The target is a bacterial HicB-like antitoxin of toxin-antitoxin system domain-containing protein.

Target sequence: MKTFGRIYRAIVEPDDPKGFVAILPAIPGLVAHGDSEETAVGLLRELLRNRLVQLEGAGQSLPEDNIQIVWDEEDEEAGAKLITVEV

Starting nanobody, numbered sequentially along the chain: QVQLQESGGGLVQAGGSLRLTCALSERNDSINSLGWFRQPPGKEREFVASLSLLLRRTHYTDSVKGRFTISRDNAENTLYLQMNSLKTEDTAVYYCAASSTIGAKSPSDYDYWGQGTQVTVSS

Backbone model:
């Protein structure tokens, strides 16, 4: 399994009507769904790894994780978590 | 570079309603927050409402909660502010703004600004 030694922030939260969604701020459109937070995050990590393999194979730079996030109590009340994923 | 253009301002009697529109010149995948601010006469620009696109949540300053509604039309690339039960203290120049910051709320978090539209609420 190829590793990049990189850490990206991810947001995971409850999905409607059930389950969880995980998203990666650094790559717009990178979204995964799962029956649990662990599953959604695990799938997101796989999508991220595949995207980085594709970018590297195309000779393109890997995205920076530099988007500013203002996190507050309303996010916590919605059940959202700001976490990191390593690839 | 994204450009924002407000419209829909005007003169309205207290208790009335007004709908502000903000057209964004182009779709920009880096925009994560949209907001409305206002500058009352002789005062600093203040936060009114925001919409976080990624987090899918809205936030309002206390004085407008239950009276104002922020919303977006993705197909038209347009942001709205529905203002109901208007009061004379709502008189201000209203600005729409956009930011790459996720969850942006303060003016310093916003990168792009419209030119403003005057709202005047008469007693």
């Amino acid at each position: 399994m190829k590793t990049f030694g990189r850490i990206y922030r991810a947001i995971v939260e409850p999905d409607d009507p059930k389950g969880f969604v995980a998203i990666l701020p650094a790559i717009p459109g990178l979204v995964a769904h799962g029956d649990s937070e662990e599953t959604a995050v695990g799938l997101l990590r796989e999508l991220l790894r595949n995207r980085l393999v594709q970018l590297e194979g195309a000779g393109q730079s890997l995205p920076e994780d530099n988007i500013q996030i203002v996190w507050d109590e309303e996010d916590e009340e919605a059940g959202a978590k700001l976490i990191t994923v390593e690839v | 570079q994204v450009q924002l253009q407000e419209s829909g301002g005007g003169l309205v009697q207290a208790g009335g309603s007004l709908r502000l529109t903000c057209a964004l010149s182009e779709r920009n995948d880096s925009i994560n927050s949209l907001g409305w601010f206002r500058q009352p006469p002789g005062k600093e620009r203040e936060f009114v409402a925001s919409l976080s696109l990624l987090l899918r949540r809205t936030h309002y300053t206390d004085s407008v909660k239950g009276r104002f509604t922020i919303s977006r039309d993705n197909a038209e690339n347009t942001l709205y502010l529905q203002m109901n039960s208007l009061k004379t203290e709502d008189t201000a120049v209203y600005y729409c703004a956009a930011s790459s910051t996720i969850g942006a709320k303060s003016p310093s978090d916003y990168d792009y600004w419209g030119q403003g539209t005057q709202v005047t609420v008469s007693s």

All structures and binding effects described here are computed, not measured.

The first variant, R56K+G103V, is predicted to bind far more weakly than the starting design, which remains the reference. Originally, binder R56 in CDR2 grazes target D15 and V21, and G103 in CDR3 grazes target V70. The variant cannot be placed reliably on the target, so its contacts are unknown. A branched valine may not fit where glycine does, but the two replacements are not separated.

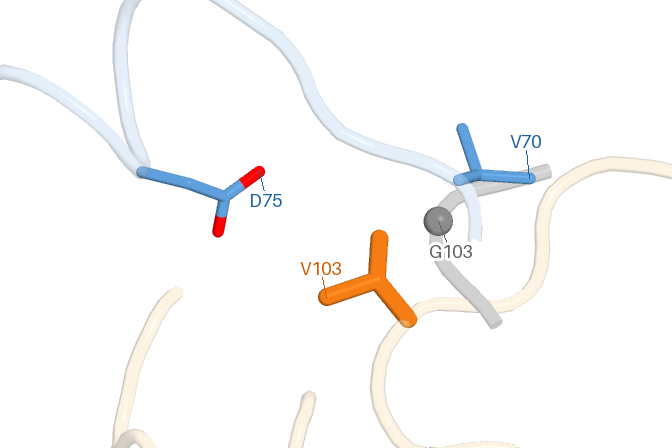
G103V beside target V70 and D75, with the old side chain in gray, the new in orange and target residues in blue. Dashes in these pictures mark polar contacts in a single prediction; the description keeps to bonds found in a majority of the models.

With D29Y+R57F, predicted binding is diminished. Binder position 29 in CDR1 only brushes target P28, before and after. R57 in CDR2 forms salt bridges to target E13 and D75, whereas phenylalanine merely lies against E13, A78 and A80. Removing a positive charge from between two carboxylates is the likely cost.

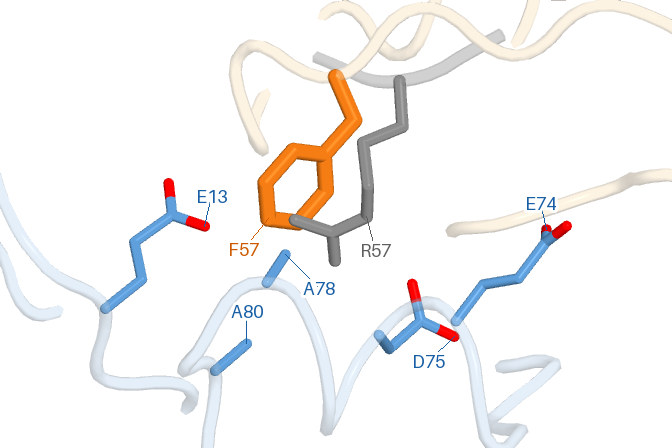
R57F with target E13, E74, D75, A78 and A80.

S100K+I102W, both in CDR3, enhances predicted binding and becomes the reference. Binder position 100 stays marginal, with lysine just reaching target I67. At 102, both residues make main-chain hydrogen bonds to target Q68 and V70 and rest on P25 and I69. Tryptophan gives up I67 but adds I11, W71 and D75, suggesting that its broad ring fills a largely hydrophobic site better. Elsewhere, binder N32 gains a hydrogen bond to the target P25 backbone, while binder L54 and L55 reach target P28 and V21, respectively.

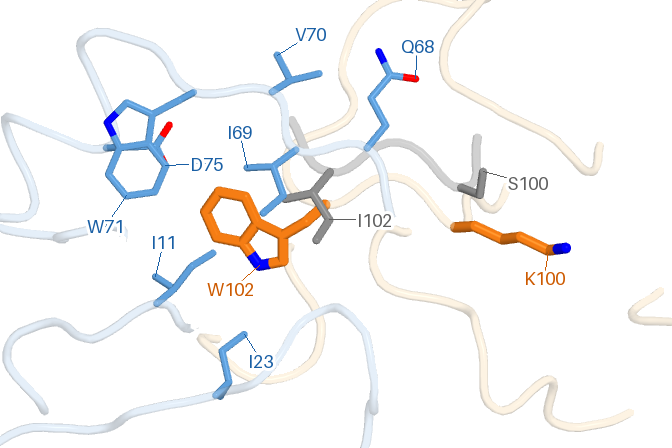
I102W and S100K with target I11, I23, Q68, I69, V70, W71 and D75.

For D29P+R56K, the prediction is weaker binding than the reference. Binder P29 sits more closely on target P28 than aspartate does, and position 56 has no stable partner as either arginine or lysine. These contacts do not explain the decline, although proline may constrain CDR1 unfavorably.

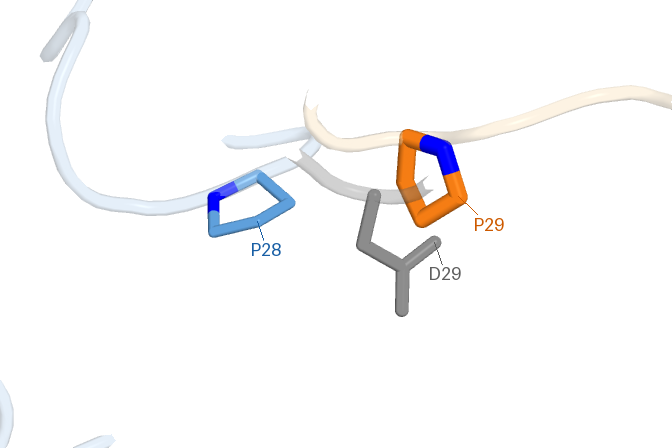
D29P beside target P28.

The variant S30R+K105W shows sharply diminished binding in the model. In CDR1, serine at 30 only skims target P28, while arginine lies against it and hydrogen-bonds to the A26 backbone. In CDR3, however, the salt bridge from K105 to target D72 gives way to a glancing contact between tryptophan and V70. Binder W102 also loses target D75. The lost charge pair plausibly outweighs the gains in CDR1.

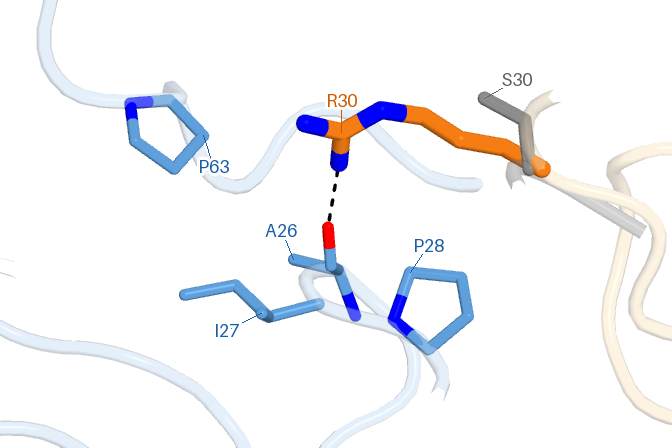
S30R with target A26, I27, P28 and P63.

L54V+W102V is predicted to reduce binding. Binder L54 in CDR2 rests on target I23 and P28, but the shorter valine scarcely reaches I11 and I23. V102 keeps the main-chain hydrogen bonds, yet of tryptophan's packing partners only target I69 remains. The hydrogen bond from binder N32 disappears, as do contacts of binder L55 with target E13 and V21. Both valines appear too small for their sites.

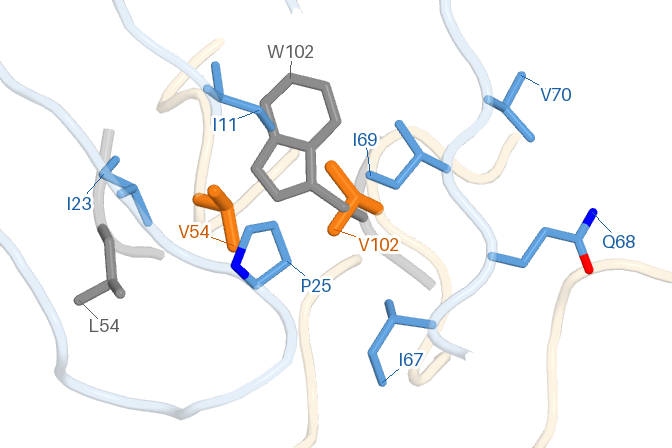
W102V and L54V with target I11, I23, P25, I67, Q68, I69 and V70.

With N32T+K105R, computed binding is greatly weakened. Binder T32 in CDR1 touches target I67 in place of asparagine's hydrogen bond to P25. R105 keeps the salt bridge to target D72 and adds one to D75. Meanwhile, binder H59 loses its hydrogen bond to target E74, R57 loses target A78, and W102 loses target D75. An extra salt bridge is thus no guarantee of gain, and here it may disturb the fit along the target's acidic helix.

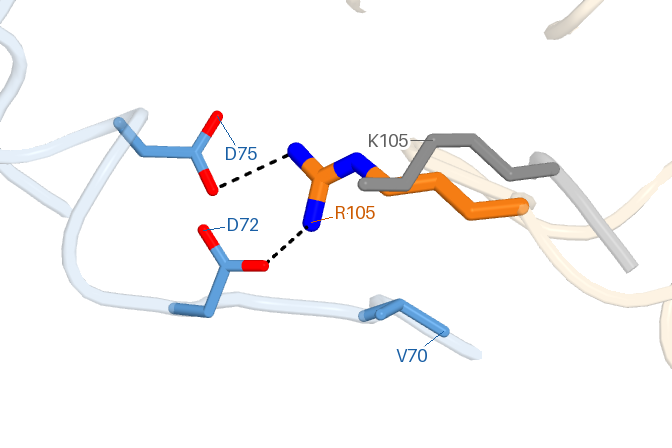
K105R with target V70, D72 and D75.

N32G+T101V leaves predicted binding much diminished. In the reference, binder N32 hydrogen-bonds to target P25, and T101 in CDR3 leans on target Q68. No dependable arrangement emerges for the variant. Glycine removes the amide that makes the hydrogen bond, and valine removes threonine's hydroxyl, so either could be responsible.

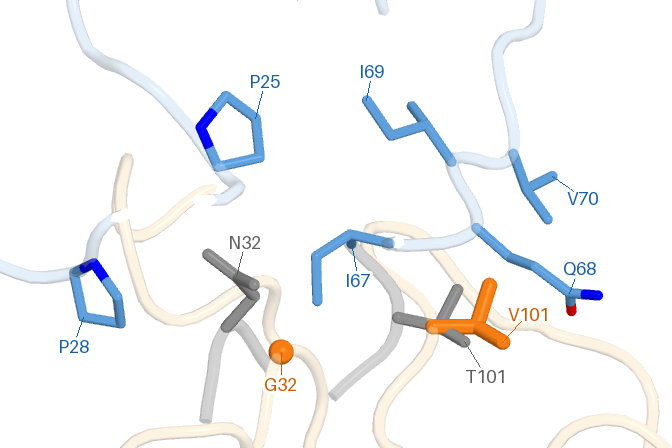
T101V and N32G with target P25, P28, I67, Q68, I69 and V70.

T101I+W102I reduces binding in the calculation. Binder position 101 still rests on target Q68. Isoleucine at 102 resumes its original contacts, regaining target I67 but giving up I11, W71 and D75. The N32 hydrogen bond goes too, binder L54 shifts from target P28 to P25, and binder L55 leaves target E13. Since K100 is still present, this points toward tryptophan as the source of the earlier gain, though T101I clouds the comparison.

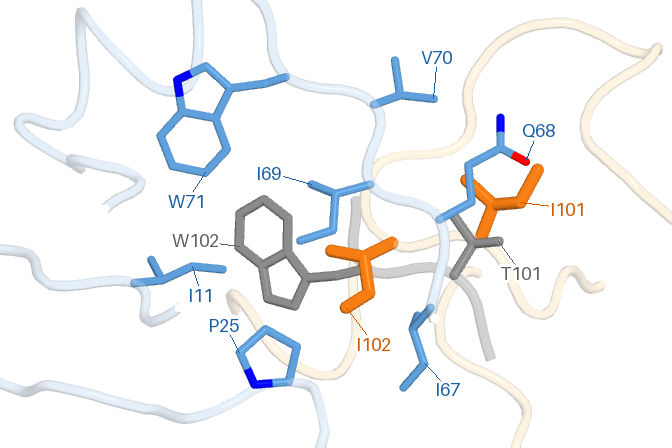
W102I and T101I with target I11, P25, I67, Q68, I69, V70 and W71.

For L54V+K100E, predicted binding falls below the reference. Binder V54 contacts target V31 in place of I23 and P28, while binder W102 picks up I23. Glutamate at 100 brushes target I67 just as lysine does. Shortening the leucine may be the cost, although added negative charge could also be unfavorable near an acidic target.

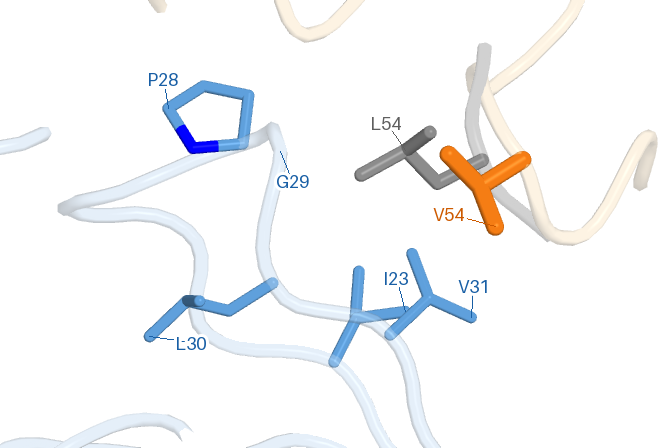
L54V with target I23, P28, G29, L30 and V31.

In T58A+W102V, modelled binding is diminished. Binder position 58 in CDR2 has no persistent target contact in either form. V102 again retains only its main-chain hydrogen bonds and packing on target I69. Binder D29 settles on target P28, but N32, L54 and L55 lose or shift their contacts as they do with isoleucine at 102. The recurring pattern suggests that tryptophan also helps seat CDR1 and CDR2.

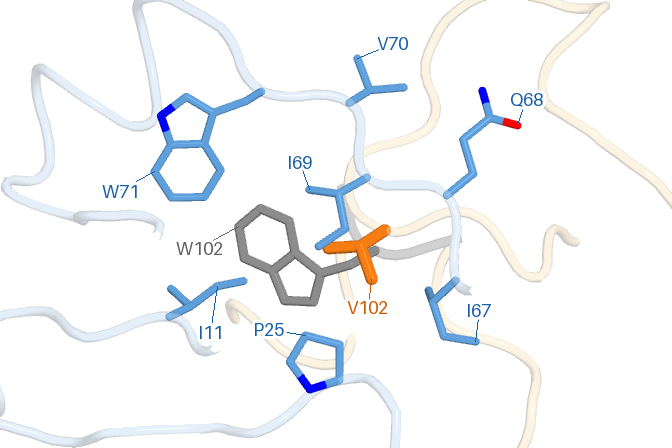
W102V with target I11, P25, I67, Q68, I69, V70 and W71.

L54V+K100T is expected to reduce binding. Binder V54 contacts target I23 and V31 but misses P28, and binder W102 loses target P25. T100 remains at the fringe, by target I67. With a neutral residue at 100, added negative charge cannot explain this decline. Valine at 54 fares poorly in each pairing, which suggests a need for leucine's reach, though a contribution from K100 is not excluded.

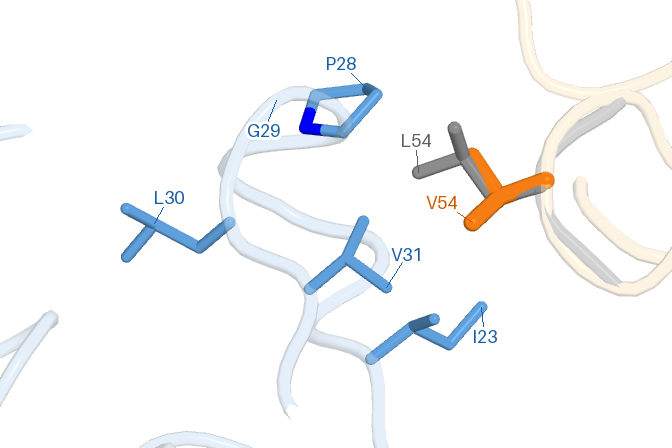
L54V among target I23, P28, G29, L30 and V31.

With D29S+G103K, the prediction is far weaker binding. Binder S29 loses the faint contact with target P28. K103 goes well beyond glycine's light touch, hydrogen-bonding to the target V70 backbone and forming salt bridges to D72 and D75, while binder K105 gains target E74. But binder W102 trades target W71 and D75 for I23, and binder L55 loses target I11. Together with the G103V variant, this suggests that a side chain at 103 disrupts the seating of CDR3, even when it finds good partners.

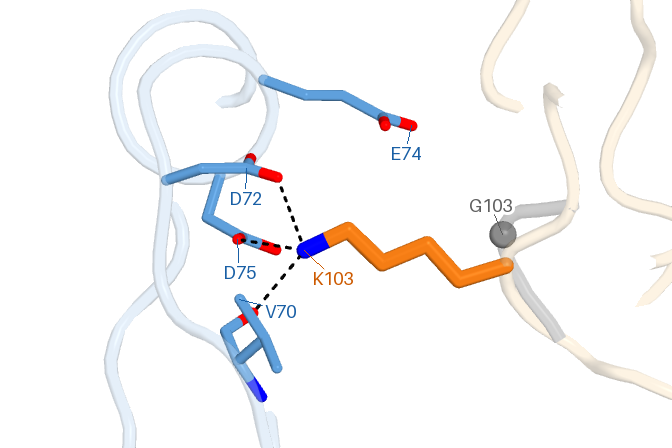
G103K with target V70, D72, E74 and D75, the old binder superimposed on the new pose.

The variant S30G+L55T has roughly preserved binding in the model, and the reference is unchanged. Binder position 30 still skims target P28. In CDR2, L55 lies across target strand residues I11, E13, V21 and I23, and threonine keeps all but I11. This site seems to tolerate a smaller, more polar residue.

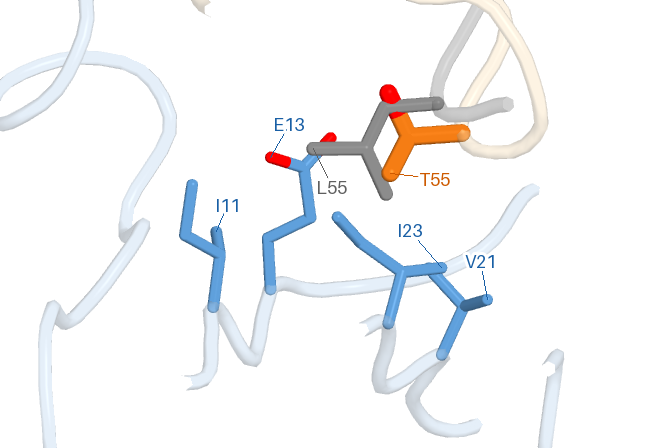
L55T with target I11, E13, V21 and I23.

R56K+T58A enhances predicted binding and is carried forward as the reference. Where binder R56 has no lasting contact, K56 forms a salt bridge to target D15 and a hydrogen bond to the D16 backbone, a natural match between an amine and an acidic loop. A58 makes no steady contact. Binder L54 gains target G29, and binder L55 loses target I11. Each replacement also appears in variants that fare worse, and K56 finds no partner when paired with D29P, so A58 may help position it indirectly.

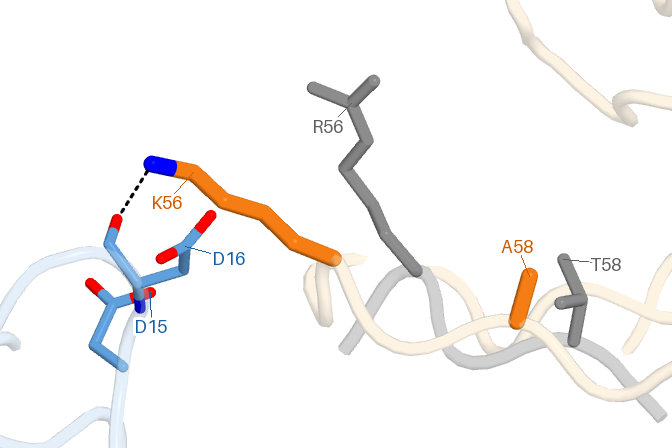
R56K and T58A with target D15 and D16.

For S52N+D109E, computed binding improves, giving a new reference. Binder position 52 in CDR2 has no stable target contact before or after. In CDR3, D109 only grazes target Q68 and V70, whereas E109 rests against V70. Glutamate's extra methylene plausibly supplies the reach, although an indirect effect of N52 is possible.

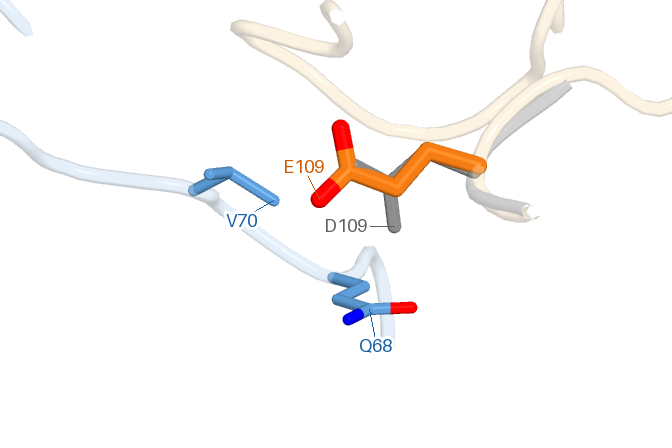
D109E with target Q68 and V70.

The best design overall carries S52N+R56K+T58A+S100K+I102W+D109E. It has a confidently modelled interface and is predicted to bind far better than the starting nanobody.

Final sequence: QVQLQESGGGLVQAGGSLRLTCALSERNDSINSLGWFRQPPGKEREFVASLNLLLKRAHYTDSVKGRFTISRDNAENTLYLQMNSLKTEDTAVYYCAASKTWGAKSPSEYDYWGQGTQVTVSS

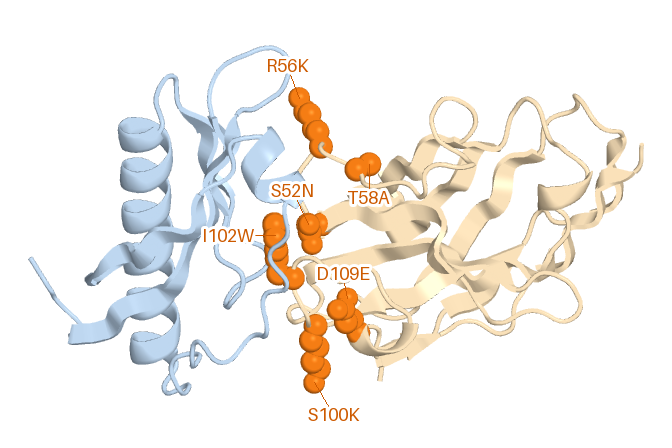
The final complex, with the target in pale blue, the binder in pale orange and side chains that differ from the start as orange spheres.

For this target, the predictions favor a large aromatic anchor at binder position 102. Tryptophan there covers target I11, P25, I69, W71 and D75 while its main chain pairs with Q68 and V70. Around it, they favor glycine at binder 103, threonine at 101 against target Q68, glutamate at 109 against target V70, and asparagine at 32 to bond with the target P25 backbone. In CDR2, leucine is preferred at 54, ending up on target G29 and V31, while 55 accepts leucine or threonine over target V21 and I23.

The target's acidic residues call for well-placed partners: binder K56, accompanied by A58, for target D15; R57 for target E13 and D75; H59 for target E74; and K105 for target D72. The predictions disfavor smaller aliphatic residues at binder 54 or 102, aromatics in place of the charges at 57 or 105, and replacement of N32 or G103. They also warn against crowding more positive groups toward target D75, since the extra salt bridges from binder R105 or K103 come with lost contacts around the anchor. Because every variant pairs two replacements, each single-position preference remains an inference.